How does a small antibody grip a surface that mixes greasy side chains with charged and polar ones? It must cover the first kind without leaving the second buried and short of partners. That is the problem posed by helices, strands and loops of our target, an HTH arsR-type domain-containing protein.

The target sequence: MINQVDFFKCLSDQTRLNILKLVLNKQNICVCELTEQLELSQPKISRHLALLRTHGVLLDERKGQWVYYSLNPDLPVWALDILKVIENDESETRIKQQDQLFITTTCCD

The starting nanobody: EVQLVESGGGLVQTGDSLRLSCAASGSYIRMGLMAWFRQAPGKQRELVARVNLLGTTYYADFAKVRFTISRDTAKQTVYLQMSSLRPEDTAVYYCAVSLRAYDYWGQGTQVTVSS

Here is the predicted structure of the unmutated complex.
Amino acid sequence: MINQVDFFKCLSDQTRLNILKLVLNKQNICVCELTEQLELSQPKISRHLALLRTHGVLLDERKGQWVYYSLNPDLPVWALDILKVIENDESETRIKQQDQLFITTTCCD
Amino acid sequence: EVQLVESGGGLVQTGDSLRLSCAASGSYIRMGLMAWFRQAPGKQRELVARVNLLGTTYYADFAKVRFTISRDTAKQTVYLQMSSLRPEDTAVYYCAVSLRAYDYWGQGTQVTVSS
């Protein structure tokens, strides 16, 4: 079980916060989609994903030649509650992204 | 592996309420982003509402006041409560789940609102 200090360390980076917001919005996202959406290099994204996976914040799953990431549902209730508060604090950006919810990315297929 | 079955559609009158249900079967449904879409004849399919695994909801502008999405994780079911229905709400309503890099769709249920 992740302790509180390690969980907050996972959240104390803007890139990792942005990754988590995208994962919550789509629920299962691949590395190339993250690099496209965040406009960052794949090595930089992969480093942050590795940290989040190692601490058990994200789960990874290989599907074909691609790796997909999703939120770990076994996170303790306090951690999930924190993520919900953080998600609810974002006001305007989510509205523009909502129309694209079920669009399959072409970069991973 | 994932199957979605909508129910609760039908013919109603302007001002009526209607509750749509979508029963989901398959592994990891509680992890999925669940949504309702609608498609009127000759129009593009459009999002009505969605709810993520944390219970956070989003509504299209036309739905914000009159419609409520909810999910029952134990029953693997998502609902759309529609109130104050209008003729422009006439459409086929589709349940959808985004899960494990795939989007799954139900067969749709017809909602017809007469004046």

All structures and binding changes here are computational predictions, unconfirmed by measurement. Numbering is sequential along each chain, not by an antibody scheme. Each candidate mutates the nanobody and is compared with the parent sequence, the best design so far.

Problem: Should we prioritize Tyr28Lys + Arg100Phe + Ala101Gly?

Solution: Yes, predicted binding rises, and this becomes the parent sequence. In CDR1, Tyr28 has no steady partner, whereas Lys28 forms a salt bridge with the target's Glu61. In CDR3, Phe100 gives up arginine's bridge to that glutamate and lies against the target's Glu61, Tyr68 and Ser70. Gly101 trades contact with the target's Tyr68 for a backbone hydrogen bond to Lys63. Binder Arg30 also gains a bridge to the target's Asp74. Plausibly, lysine takes over the charge pairing while the ring covers the strands.

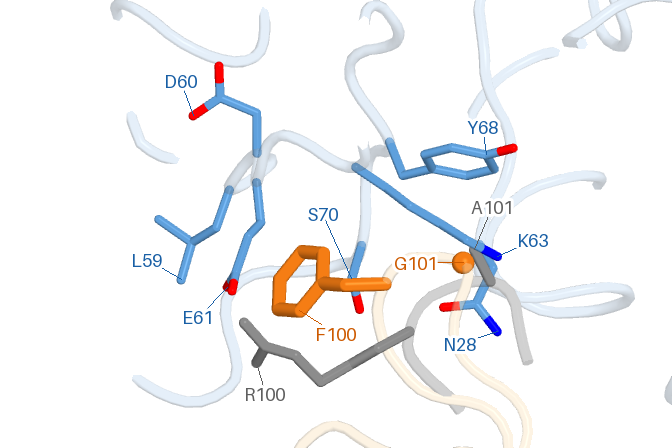
Arg100Phe and Ala101Gly near the target's Glu61, Lys63 and Tyr68, with old side chains gray, new ones orange and target residues blue. Dashes in these pictures mark polar contacts in a single prediction; only those that persist from model to model count as bonds in the text.

Problem: How does binding shift, if at all, with Met31Tyr + Leu33Ser + Leu99Val?

Solution: It shifts upward in the prediction, and all three mutations are carried forward. In CDR1, Tyr31 keeps methionine's contacts with the target's Leu59 and Pro73, while its backbone hydrogen bond moves from Gln27 to Ser70. Ser33 still touches the target's Gln27, and CDR3's Val99, like leucine, only grazes its Asn28. Rings stack well on proline, which may help, though no mutation is tested alone.

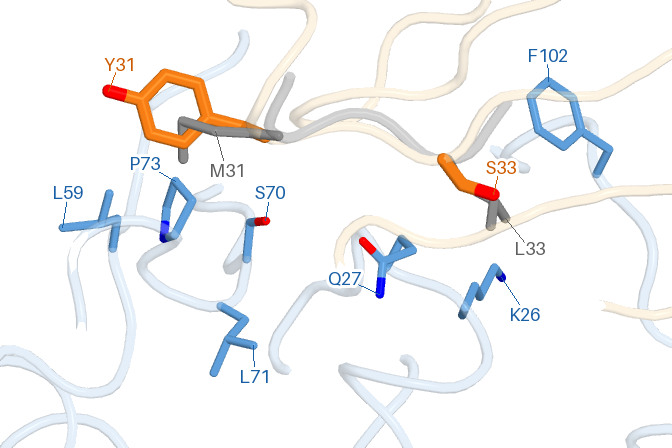
Met31Tyr and Leu33Ser near the target's Gln27, Leu59 and Pro73.

Problem: Should we expect Tyr31Val + Gly32Asp + Asp103Arg to boost binding?

Solution: No, expect a steep predicted decline, with no reliable pose to inspect. Valine removes the ring at 31, aspartate adds charge beside the target's Gln27, and arginine reverses the charge of a CDR3 residue that hydrogen-bonds to the target's Thr104. Any could be responsible.

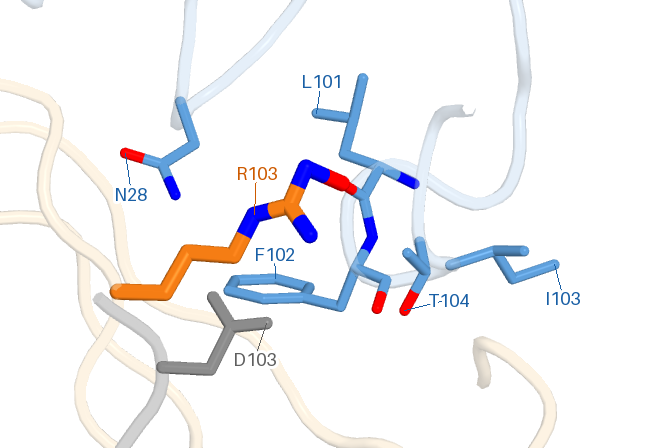
Asp103Arg near the target's Ile103 and Thr104.

Problem: Is there any binding penalty from Tyr31Val + Asn52His + Ser98Ile + Gly101Leu?

Solution: Yes, a large predicted one, and the complex cannot be modelled with confidence. In the parent sequence, CDR2's Asn52 hydrogen-bonds to the target's Glu87 and Leu24 backbone, while the backbones of Ser98 and Gly101 bond to its Asn28 and Lys63. Bulkier residues may crowd these close approaches, but Tyr31 is also gone.

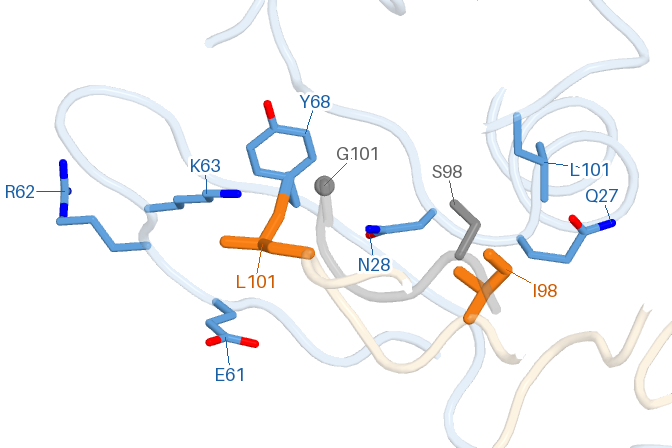
Gly101Leu and Ser98Ile near the target's Asn28 and Lys63.

Problem: Does Lys28Gly + Tyr31Gln + Asp103Trp bind less well than the parent sequence?

Solution: Yes, far less well by prediction, and no dependable pose emerges. Glycine cannot pair with the target's Glu61, glutamine is a polar cover for its Leu59 and Pro73, and tryptophan lacks the carboxylate that lay near its Thr104.

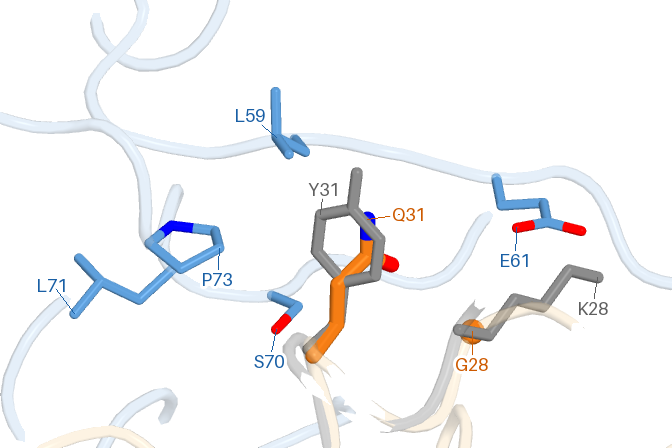
Tyr31Gln and Lys28Gly, laid onto the earlier design's pose, near the target's Leu59, Glu61 and Pro73.

Problem: Does Arg30Ile + Ser98Ala + Phe100Tyr deserve priority?

Solution: No, computed binding falls sharply, leaving the pose uncertain. Isoleucine cannot keep CDR1's salt bridge to the target's Asp74. The other mutations remove a hydroxyl near the target's Phe102 and add one to the ring lying on its strands. Lost charge pairing is a reasonable suspect, though unproven.

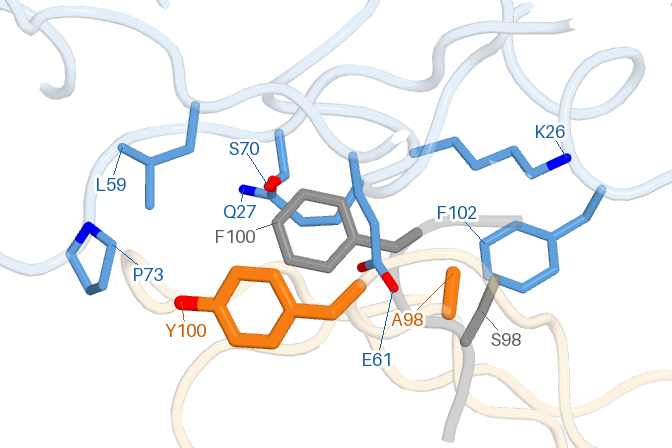
Phe100Tyr and Ser98Ala near the target's Leu59, Glu61 and Phe102.

Problem: Which way does binding move with Tyr31Met + Val99Leu + Phe100Arg?

Solution: Far downward in the prediction, with no trustworthy pose. Restoring these starting residues removes both rings that flank the target's Leu59. Met31 and Leu99 were both tolerated in the first candidate, so suspicion falls on Arg100, although its surroundings now differ.

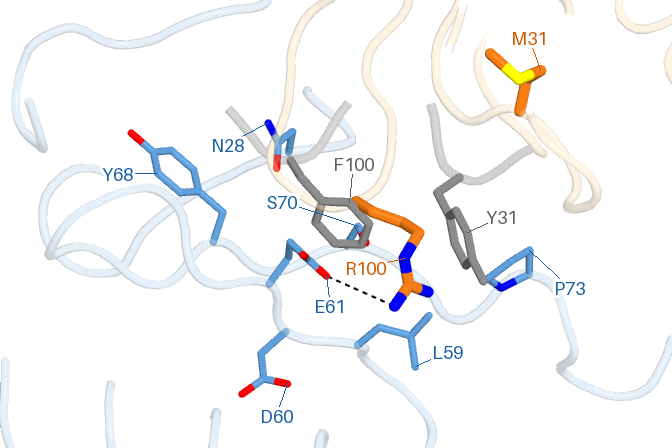
Phe100Arg and Tyr31Met near the target's Leu59, Glu61 and Pro73.

Problem: Is a boost likely from Lys28Tyr + Leu53Phe + Val99Leu + Tyr102Arg?

Solution: No, a large decline is predicted, and the binder finds no convincing placement. The charge paired with the target's Glu61 disappears, and CDR2 grows bulkier where it meets the target's Leu71. Arginine also replaces a CDR3 tyrosine resting on the target's Lys63, which might bring like charges together.

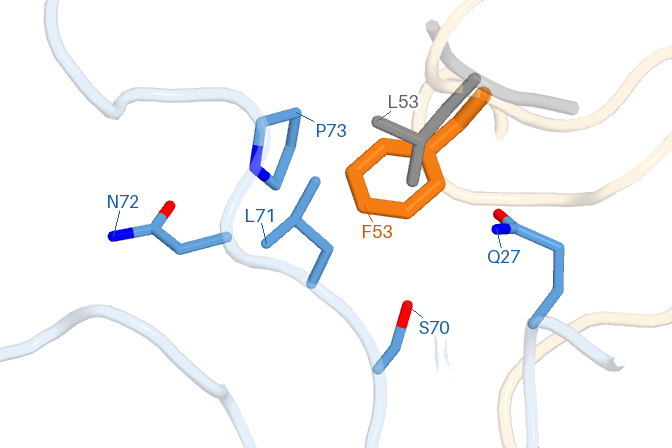
Leu53Phe, laid onto the earlier design's pose, near the target's Leu71 and Pro73.

Problem: Do we pay a binding penalty for Ala35Ser + Leu53Ile + Gly55Glu + Tyr59Asn?

Solution: No, the prediction is a bonus, and this becomes the parent sequence. Ser35, in CDR1, loses alanine's contact with the target's Phe102. In CDR2, Ile53 still meets the target's Leu71, Glu55 just brushes its Lys84, and position 59 remains without a steady partner. Elsewhere, Ser33 gains a hydrogen bond to the target's Gln27, and Arg50 one to its Leu101 backbone, while other contacts lapse. The mutated residues' own contacts hardly explain the gain, which may come from the loops settling differently.

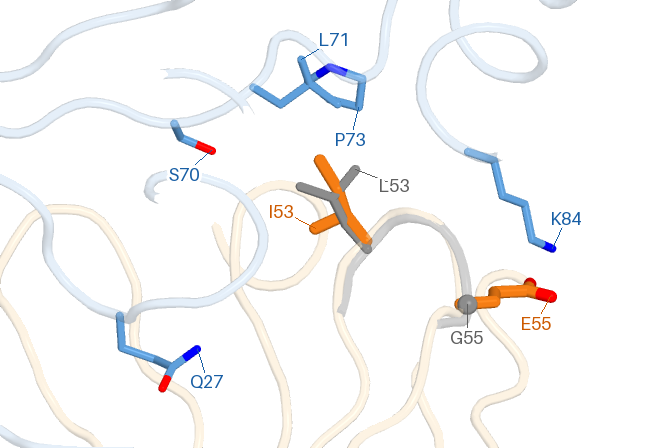
Leu53Ile and Gly55Glu near the target's Leu71 and Lys84.

Problem: Is Ile53Met + Thr56Asn + Phe100Leu a weaker binder than the parent sequence?

Solution: Yes, it is predicted to be much weaker. In CDR2, Met53 reaches more target residues, and Asn56 adds a hydrogen bond to the target's Asn88 while keeping Glu87. But Leu100 loses the target's Leu59 and Tyr68, and binder Tyr31 and Ser33 lose their hydrogen bonds. New contacts evidently need not repay a disturbed fit.

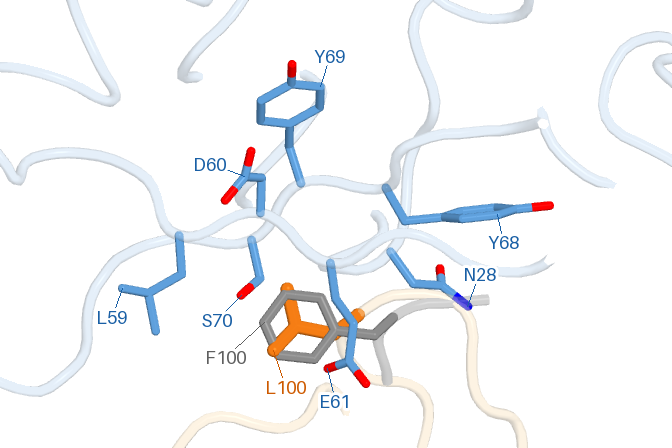
Phe100Leu near the target's Leu59, Glu61 and Tyr68.

Problem: Should Ser35Ala + Ile53Leu + Phe100Leu + Tyr102Arg go to the front of the queue?

Solution: No, predicted binding drops steeply. Ala35 regains the target's Phe102 and Leu53 touches its Leu71 and Pro73, but binder Ser33 and Arg50 lose hold of its Gln27. Leu100 retains only the target's Asp60 and Glu61, and Arg102 scarcely reaches its Lys63. Since Ala35 and Leu53 served in earlier parent sequences, CDR3 is the likelier cause.

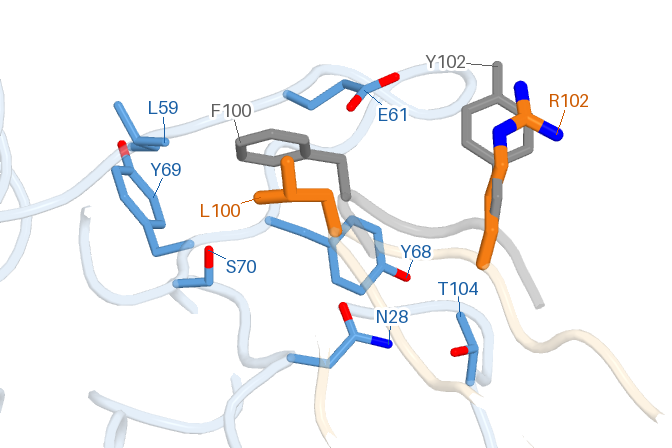
Phe100Leu and Tyr102Arg near the target's Leu59, Glu61 and Tyr68.

Problem: What happens to binding with Tyr31Pro + Val99Thr + Asp103Gly?

Solution: Modelled binding moves sharply downward. Pro31 lets go of the target's Leu59, Ser70 and Pro73. Thr99 hydrogen-bonds to the target's Asn28, but Gly103 loses aspartate's bond to it. The pose shifts and both CDR1 salt bridges break, perhaps because proline constrains the loop and offers no backbone NH.

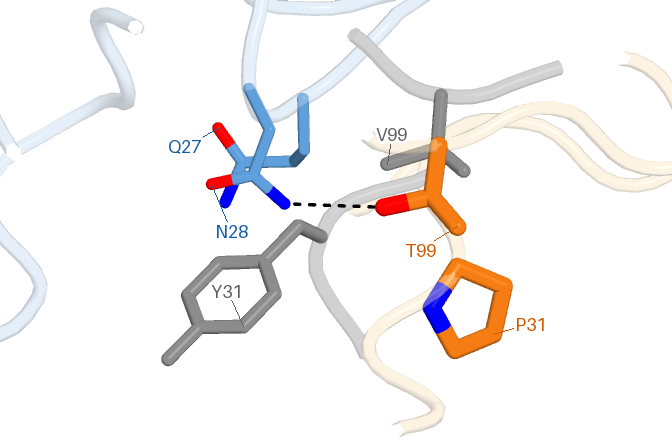
Tyr31Pro and Val99Thr near the target's Gln27 and Asn28, with the old binder laid onto the new pose.

Problem: Can we expect stronger binding from Ser33Pro + Ile53Val + Thr56Lys + Phe100Ile?

Solution: No, the prediction is a major decline. Pro33 cannot supply serine's hydrogen bond to the target's Gln27. Val53 leaves the target's Leu71 for Leu24 and Gln27, Lys56 bonds to its Glu87 backbone without forming a salt bridge, and Ile100 keeps only its Glu61 and Ser70. The binder slides and loses both CDR1 bridges, suggesting that these contacts depend on one another.

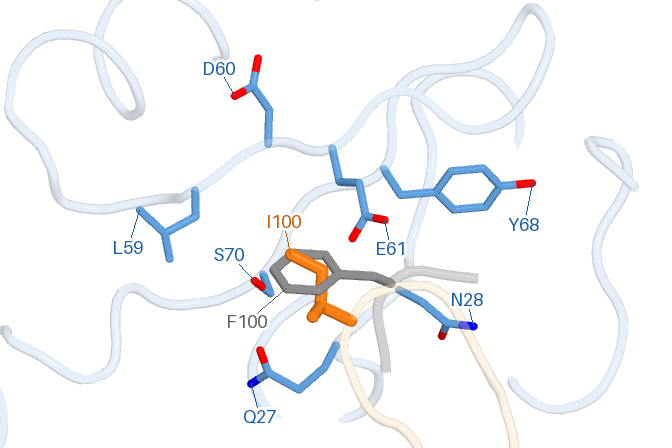
Phe100Ile near the target's Leu59, Glu61 and Ser70.

Problem: Does Lys28His + Arg50Gln + Tyr58Phe + Ser98Asn carry a penalty?

Solution: Yes, a heavy predicted one, in a different pose. His28, shorter and mostly neutral, loses the target's Glu61. In CDR2, Gln50 lacks arginine's hydrogen bonds to the target's Gln27 and Leu101 backbone, and Phe58 moves from its Leu101 to Phe102. Asn98 still touches the target's Gln27. The long, positive side chains may have been fixing the orientation.

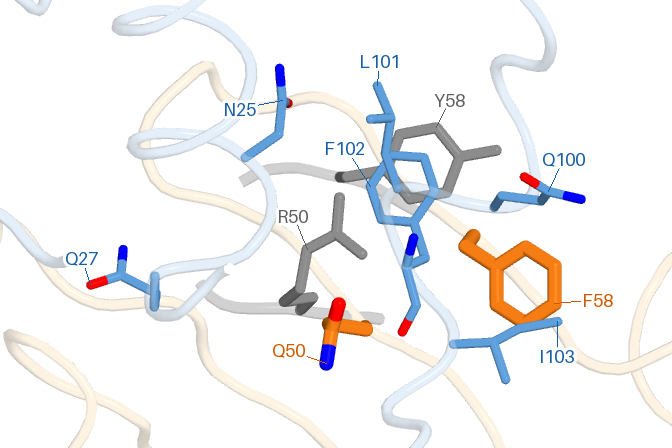
Arg50Gln and Tyr58Phe near the target's Gln27, Leu101 and Phe102.

Problem: Does Asn52Val + Leu54Trp + Ser98Tyr + Gly101Asp bind less well than the parent sequence?

Solution: Yes, predicted binding is far poorer, and no pose is credible. CDR2's Leu54 normally nestles among the target's Leu24, Leu71, Leu80, Leu83 and Lys84, where tryptophan may not fit. Valine cannot make Asn52's side-chain hydrogen bonds, and CDR3 gains bulk and charge near the target's Gln27 and Asn28.

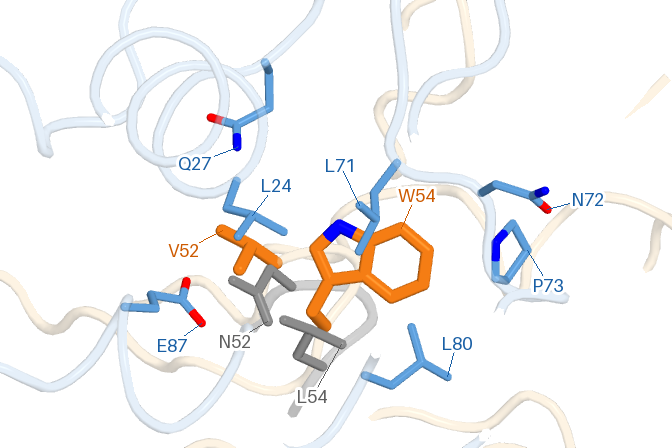
Leu54Trp and Asn52Val, laid onto the earlier design's pose, near the target's Leu24, Leu80 and Glu87.

Problem: Would you prioritize Tyr31Phe + Ser35Ala + Ile53Phe + Tyr58Ala?

Solution: No, computed binding falls a long way. Phe31 preserves tyrosine's contacts, and position 35 still has no steady partner. Phe53 spreads onto the target's Gln27 and Pro73, while binder Leu54 loses the target's Leu71 and Ser33 its hydrogen bond. Ala58 no longer reaches the target's Leu101. Crowding at 53 and lost cover at 58 are both plausible causes.

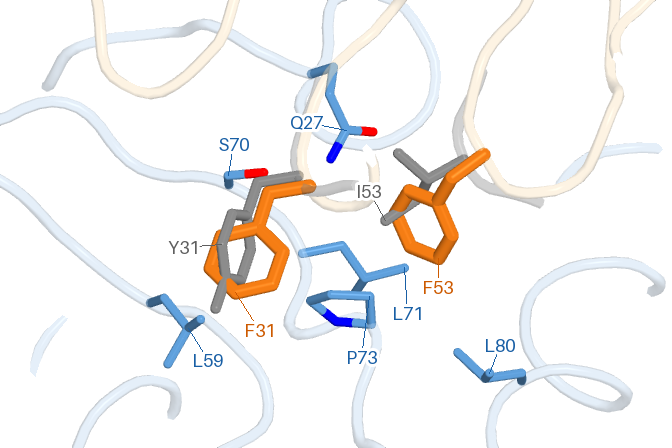
Tyr31Phe and Ile53Phe near the target's Gln27, Leu71 and Pro73.

Problem: Where does Ser33Leu + Ser35Ala + Phe100Arg take binding?

Solution: Steeply downward, by prediction. Leu33 and Ala35 both touch the target's Phe102, but the hydrogen bond from 33 to its Gln27 is gone. Arg100 bridges to the target's Glu61 and abandons the ring's other contacts, while binder Lys28 and Arg30 lose their bridges. Arginine seems to compete with Lys28 for one glutamate.

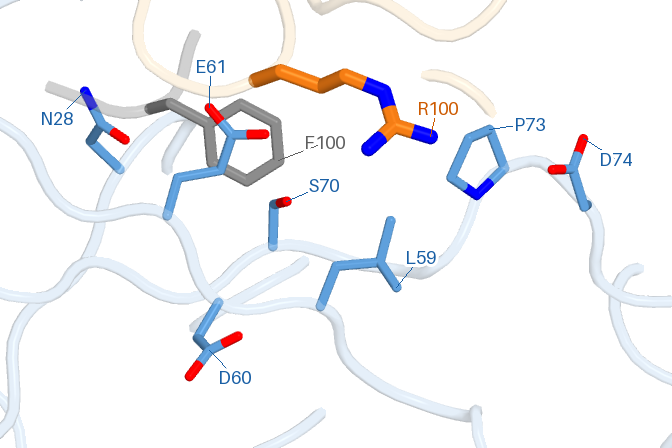
Phe100Arg near the target's Leu59, Glu61 and Ser70.

The best design is the ninth candidate, which carries Tyr28Lys + Met31Tyr + Leu33Ser + Ala35Ser + Leu53Ile + Gly55Glu + Tyr59Asn + Leu99Val + Arg100Phe + Ala101Gly. It is predicted to bind far better than the start, with moderate confidence in its interface.

Its sequence: EVQLVESGGGLVQTGDSLRLSCAASGSKIRYGSMSWFRQAPGKQRELVARVNILETTYNADFAKVRFTISRDTAKQTVYLQMSSLRPEDTAVYYCAVSVFGYDYWGQGTQVTVSS

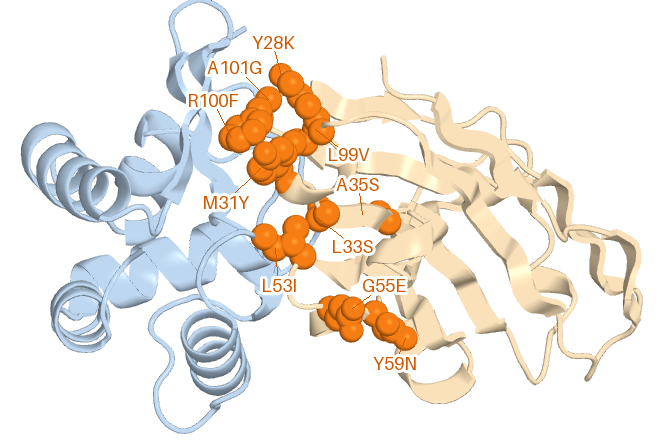
The whole final complex, with the target pale blue, the binder pale orange and side chains that differ from the start as orange spheres.

So what does this target want? Mutations always came in groups, so each preference is an inference. The predictions favor two rings, Phe100 on the target's strands and Tyr31 across its Leu59 and Pro73, with positive Lys28 and Arg30 paired to its Glu61 and Asp74. They favor aliphatic Ile53 and Leu54 against the target's leucines, and Tyr58 over its Leu101. For polar contacts, they favor Ser33 and Arg50 at the target's Gln27, Asn52 and Thr56 at its Glu87, and a small Gly101 whose backbone can approach its Asn28 and Lys63.

The predictions argue against replacing Phe100, stripping CDR1 of its positive charges or putting proline in that loop, and adding bulk at 53, 54, 98 or 101. Above all, they disfavor new contacts bought by dislodging the existing ones.